# Designing a minibinder against small ubiquitin-related modifier

The target is small ubiquitin-related modifier (SUMO).

Target sequence: MADEKPKEAVKTESNEHINLKVAGQDGSVVQFKIKRQTPLIKLMKAYCERQGLSMRQIRFRFDGQPISETDTPAGQLEMEDEDTIDVFQQQTGGGI

Starting binder sequence: SPEAEREARELWRWAERLANRIRAQGGNVEVTVRVYRYPNERSPDPDKDDVVVVVAIRRRRPQ

Modelled complex:
């Protein structure tokens, strides 16, 4: 009789990662997949690199809350799969 | 780092499957895939690097 037990017969969808969307004011959407414990600053950095933007010129918000450097999807923001982060232009000068 | 690279490879595969599904739907979109790795501030171990997968979807105007 086999002594081995099957560990997991079905590969269930992992809860290690979460899908998030970042919506720009121009109607663009960038989708991210990161671990639930990955600091959102990493997502913000990747967004800026992809879009050619400066993090100092924009702000990221989730449900109207600013996202801090140490926030994670599983942290205080309690993000869920397919949630959307909004990007806003930082208003510093008033003109263009 | 072998573990961060393995994670990046798996997420790259997921991202390419997603991008292919979006392209196959024929919507008026551009789709690009990128994988980024960043140092983990809590660990100097490169096996603990943060991996971020980006699937950028840009909607084109309908004609």
């Amino acid at each position: 009789m086999a002594d081995e037990k099957p560990k997991e017969a079905v590969k269930t969808e992992s809860n290690e990662h979460i899908n998030l969307k970042v919506a720009g004011q121009d109607g663009s959407v960038v989708q991210f997949k990161i671990k639930r414990q990955t600091p959102l600053i990493k997502l913000m950095k990747a967004y800026c690199e992809r879009q050619g933007l400066s993090m100092r010129q924009i702000r990221f918000r989730f449900d109207g809350q600013p996202i801090s450097e140490t926030d994670t999807p599983a942290g205080q923001l309690e993000m869920e799969d397919e949630d959307t982060i909004d990007v806003f232009q930082q208003q510093t000068g008033g003109g263009i | 780092s072998p573990e961060a690279e393995r994670e990046a490879r798996e997420l790259w595969r997921w991202a390419e499957r997603l991008a292919n599904r979006i392209r196959a739907q024929g919507g008026n979109v551009e789709v690009t895939v990128r994988v980024y790795r960043y140092p983990n501030e809590r660990s100097p171990d490169p096996d603990k690097d943060d991996v971020v997968v980006v699937v950028a979807i840009r909607r084109r105007r309908p004609q």

All structures and outcomes here are computed predictions, and none has been measured.

## V55S

V55S is predicted to diminish binding relative to the template, the best design so far, which at this point is the starting binder. V55, in the binder's second strand, forms a backbone hydrogen bond with target Q31. With serine, the binder can no longer be placed reliably. Serine has the same backbone groups, so the likely loss is valine's preference for a strand conformation.

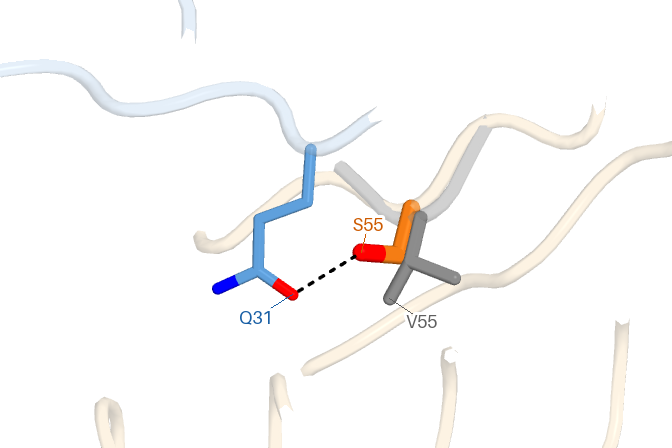
V55S beside target Q31, with the old side chain gray, the new one orange and target residues blue. Only one of the repeated predictions is pictured each time, with dashes for its possible hydrogen bonds; the text goes by what most predictions agree on, which may be fewer bonds.

## E7G

The predicted effect of E7G is negative. From the binder's helix, E7 makes a hydrogen bond to target H17 and a salt bridge to target K35, whereas the variant has no dependable docked position. Glycine can make neither side-chain interaction and may also loosen the helix.

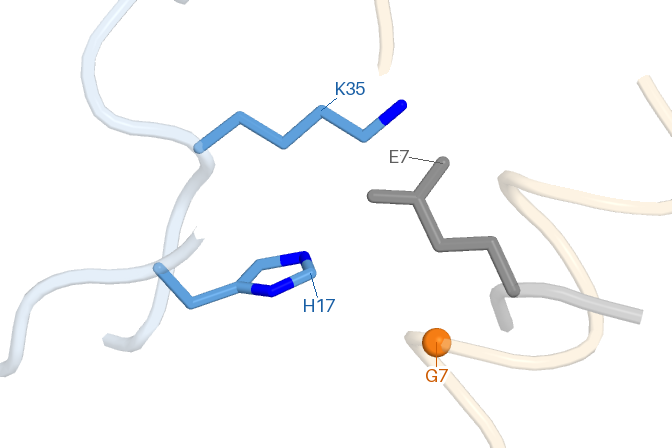
E7G laid onto the template's pose, with target H17 and K35.

## N28D

N28D scores level with the template, which stays in place. Neither asparagine nor aspartate keeps in contact with the target from this binder loop, so the added charge seems to have little to act on.

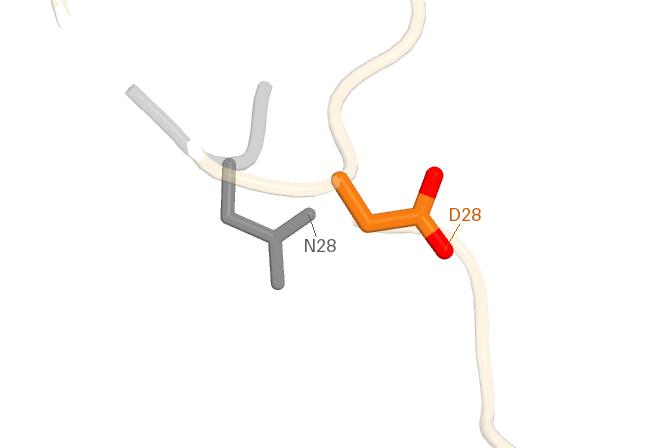
N28D, with no target residue near enough to draw.

## V51L+V55L

Together, V51L+V55L score far below the template. In the binder's second strand, V51 only grazes target K33 and I34, while V55 pairs with the backbone of target Q31. The variant yields no trustworthy complex. Leucine is hydrophobic but lacks valine's strand-favoring beta branch, which may matter here, although the two edits cannot be judged separately.

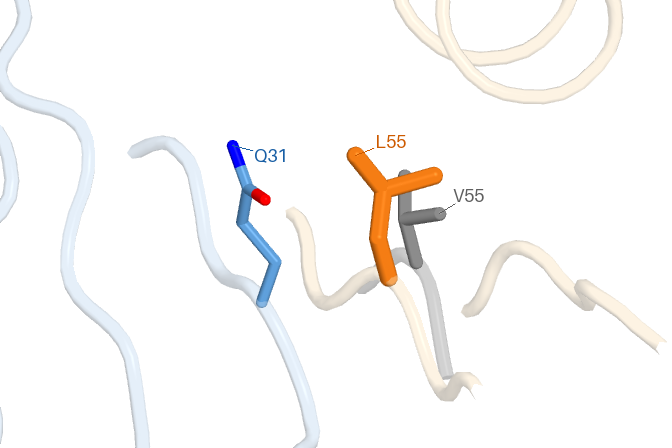
V55L laid onto the template's pose, with target Q31.

## V54A

V54A is predicted to boost binding, and the variant becomes the template. This second-strand residue rests against target F32 both before and after the edit, so the contacts alone do not explain the gain. A smaller side chain may let the binder strand settle more comfortably against the aromatic ring.

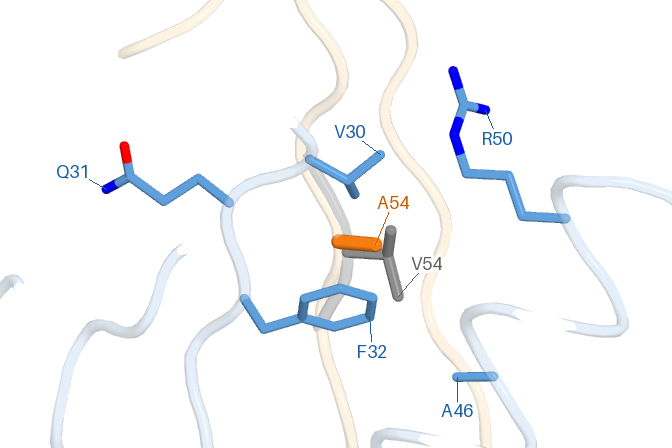
V54A among target V30, Q31, F32, A46 and R50.

## V33Y+R34D

The pair V33Y+R34D is expected to help, and both edits are carried forward. In the binder's first strand, R34 holds a positive charge close to target R50, and aspartate replaces that repulsion with a salt bridge. Binder V33 has no lasting contact with the target, and Y33 only brushes R50. Charge reversal is the more plausible cause, though this variant does not isolate it.

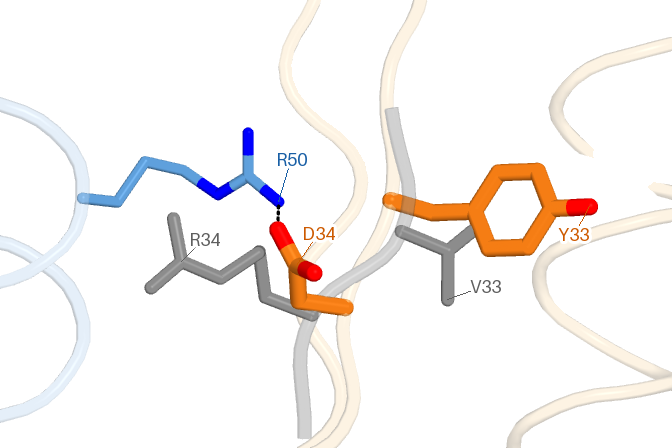
V33Y+R34D beside target R50.

## V53P

For V53P, the predicted effect is strongly negative. Binder V53 forms a backbone hydrogen bond with target K33, one of the links that pair the two proteins' strands. With proline, no reliable binding arrangement emerges. Proline has no amide hydrogen and restricts the backbone, so it probably disrupts the pairing.

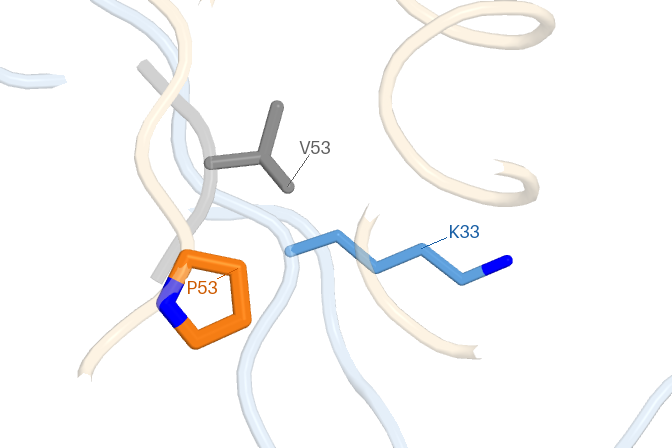
V53P beside target K33.

## V53G

V53G scores above the template and takes its place. Glycine retains the backbone hydrogen bond to target K33. In the binder's helix, W14 gains contact with target F32, while L11 loses contact with target H17. Glycine is usually unfavorable in a strand, but removing this side chain may give W14 room to approach the target.

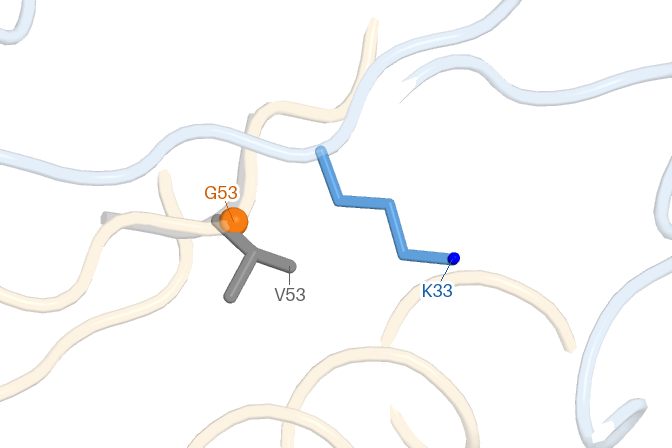
V53G beside target K33.

## Y33G

Y33G has essentially no predicted effect, and the template keeps tyrosine. The binder's faint contact with target R50 disappears along with the ring. Since the ring seems dispensable, R34D looks more likely to account for the earlier gain from V33Y+R34D.

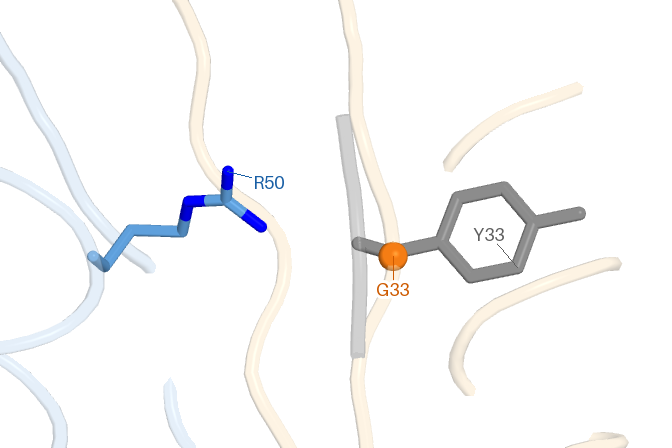
Y33G near target R50.

## D34E+G53E

D34E+G53E is expected to hurt badly. Binder E34 still forms a salt bridge with target R50, and binder E53 keeps the backbone bond to target K33.

The changes lie elsewhere. Binder W14 trades target F32 and K33 for Q31, and binder E7 loses its salt bridge to target K35. Binder V52 gains contact with target L43, while binder R58 comes near the like charge of target R50. This pattern suggests a shifted helix, without showing which edit is responsible.

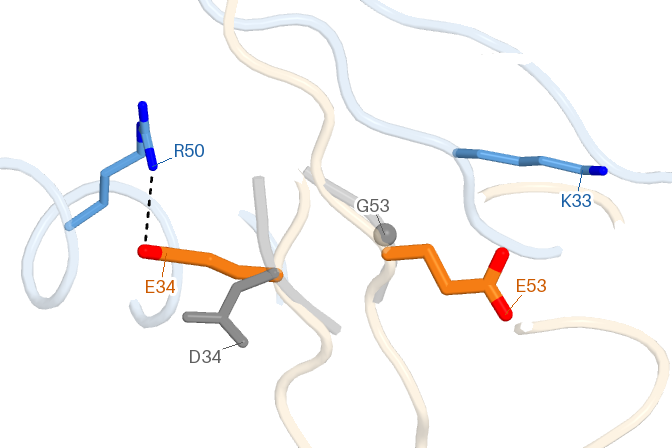
D34E+G53E with target K33 and R50.

## V51W

Predicted binding is about the same with V51W, so the edit is not kept. Despite its size, tryptophan only skims target K33 and I34, as valine does. Binder V52 picks up target L43, and binder E7 loses its salt bridge to target K35. These changes may offset each other, or that bridge may matter little by itself.

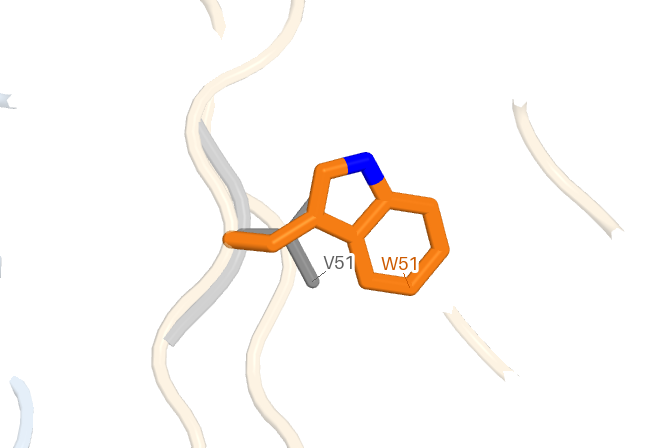
V51W, with no target residue near enough to draw.

## Y38F

Y38F is expected neither to help nor to hurt, and the template is unchanged. From the binder's first strand, Y38 lies against K42, K45 and A46 of the target helix, with hydrogen bonds to target E49 and the A46 backbone. Phenylalanine loses those bonds but preserves the packing, which suggests that the ring matters more than the hydroxyl.

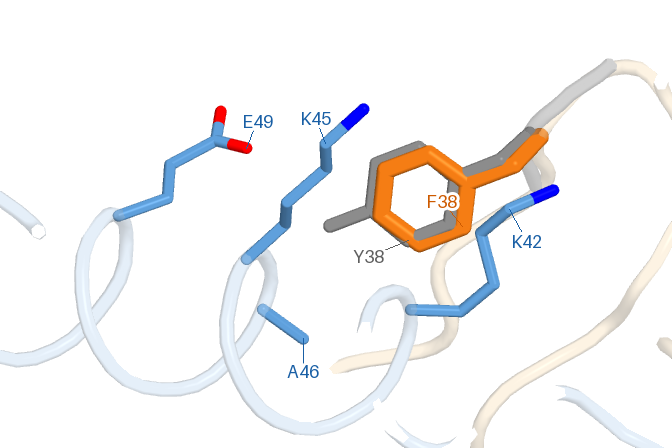
Y38F with target K42, K45, A46 and E49.

## D50E

The predicted effect of D50E is neutral, so aspartate stays. Binder D50 sits against target T38 and K42 and forms a salt bridge with the lysine. The longer glutamate keeps that bridge while resting on target T38 and P39. Charge appears more important here than exact reach.

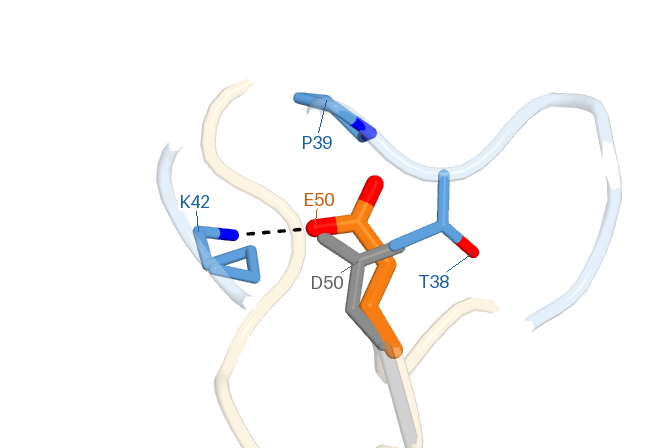
D50E with target T38, P39 and K42.

## G53E

On its own, G53E is predicted to diminish binding sharply. Glutamate keeps the backbone bond to target K33 and even adds packing against it. However, binder E7 loses its packing with target H17 and its salt bridge to K35, and binder W14 moves from target F32 to Q31.

This edit is therefore enough to produce a large loss without D34E. A long, charged side chain probably interferes with the seating of the binder's helix, consistent with glycine scoring above valine here.

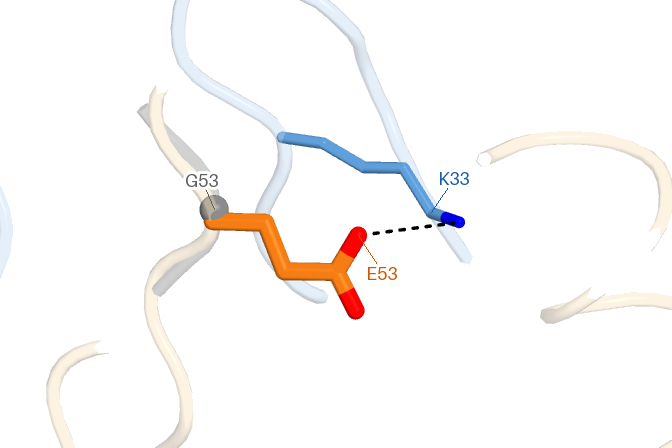
G53E beside target K33.

## Y33F+Y36F

Y33F+Y36F scores on a par with the template and is not carried forward. Binder position 33 remains in marginal contact with target R50. At binder position 36, phenylalanine gives up a hydrogen bond to R50 but still lies against target A46 and E49. As at position 38, the hydroxyl seems optional.

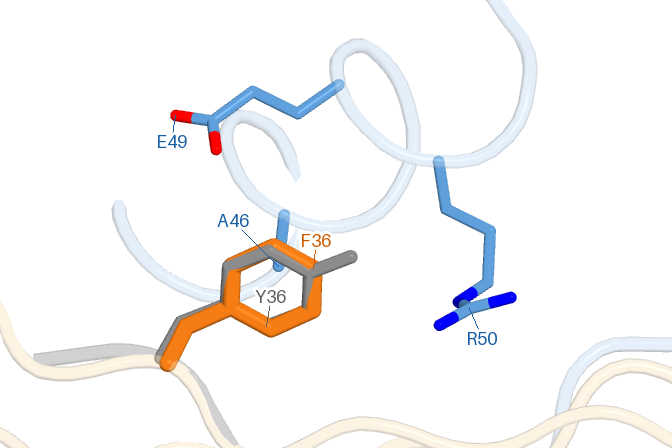
Y36F with target A46, E49 and R50.

## D34P

D34P has a strongly negative predicted effect. The template's salt bridge from binder D34 to target R50 cannot form, and the placement of the whole binder becomes uncertain. Proline may also distort the first strand, so the loss cannot be assigned to charge alone.

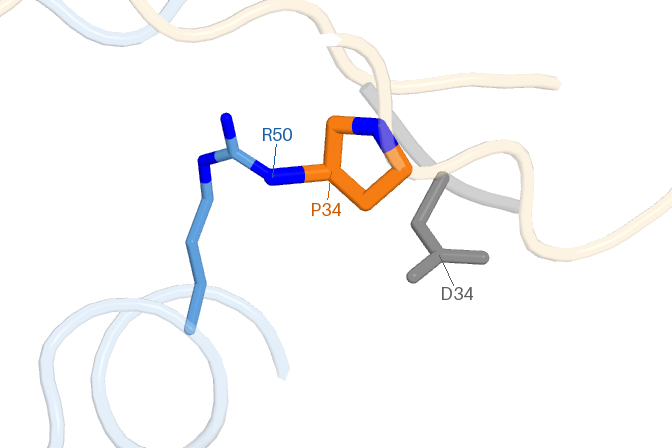
D34P near target R50.

## A56D

A56D leaves predicted binding roughly unchanged, and the template retains alanine. Both side chains contact target V30 and R50. Aspartate adds a salt bridge to R50, and binder I57 gains packing against target Q31. The extra contacts bring no clear benefit, perhaps because binder D34 already pairs with R50, or because partly burying a charge has a cost.

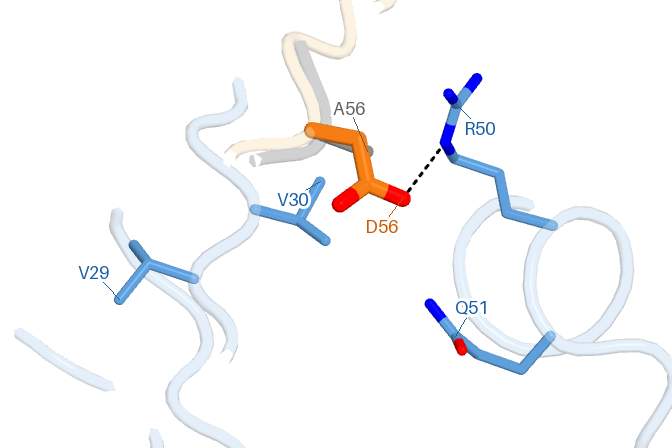
A56D among target V29, V30, R50 and Q51.

## A54G

With A54G, the variant scores about even with the template, which keeps alanine. Binder A54 rests on target F32, whereas glycine makes only glancing contact with target V30, Q31 and F32. Taken with V54A, this suggests that avoiding bulk here matters more than the packing of a methyl group.

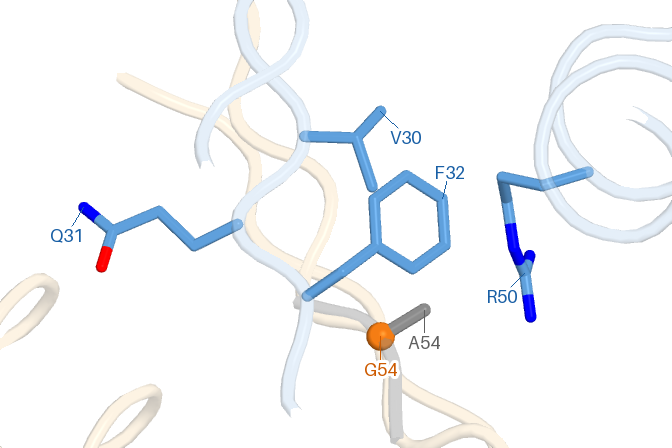
A54G among target V30, Q31, F32 and R50.

## The final template: V33Y+R34D+V53G+V54A

The best design carries V33Y+R34D+V53G+V54A. It scores far above the starting binder, and its interface is predicted with confidence.

Final binder sequence: SPEAEREARELWRWAERLANRIRAQGGNVEVTYDVYRYPNERSPDPDKDDVVGAVAIRRRRPQ

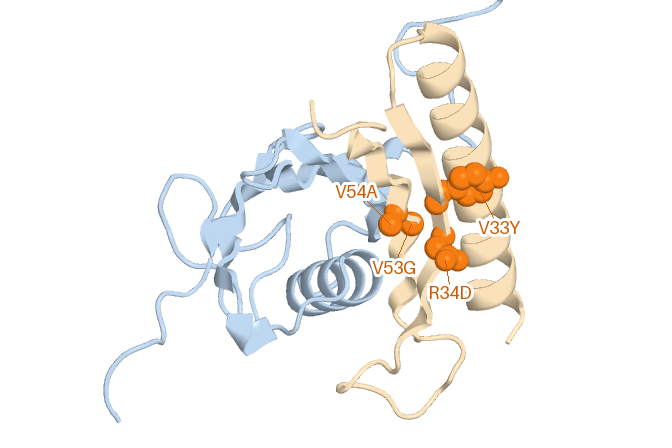
The final complex, with the target pale blue, the binder pale orange and the side chains that differ from the start as orange spheres.

## What this target wants from a binder

The predictions favor a binder strand that pairs with the target's own, through backbone bonds from binder positions 53, 55 and 57 to target K33, Q31 and V29. Along this strand they prefer glycine at 53, alanine or glycine at 54, and valine at 55. Binder V52 supplies hydrophobic contact with target F32 and I34, although no variant tests it.

Toward the target helix, the favored design presents acids and aromatic rings. Binder D34 pairs with target R50, and either acid at binder position 50 pairs with target K42, as does binder E41. Tyrosine and phenylalanine serve about equally at binder positions 36 and 38.

The binder's helix completes the modelled interface. E7, preferred over glycine, meets target H17 and K35, while the untested L11, W14 and L18 together cover target Q31, F32 and K33.

The predictions argue against proline at binder position 34 or 53, glutamate at 53, serine at 55, the combination V51L+V55L, and the bulk of valine at 54. Binder positions 28, 33, 51 and 56 each tolerate the single edit tried there, with no predicted gain in binding.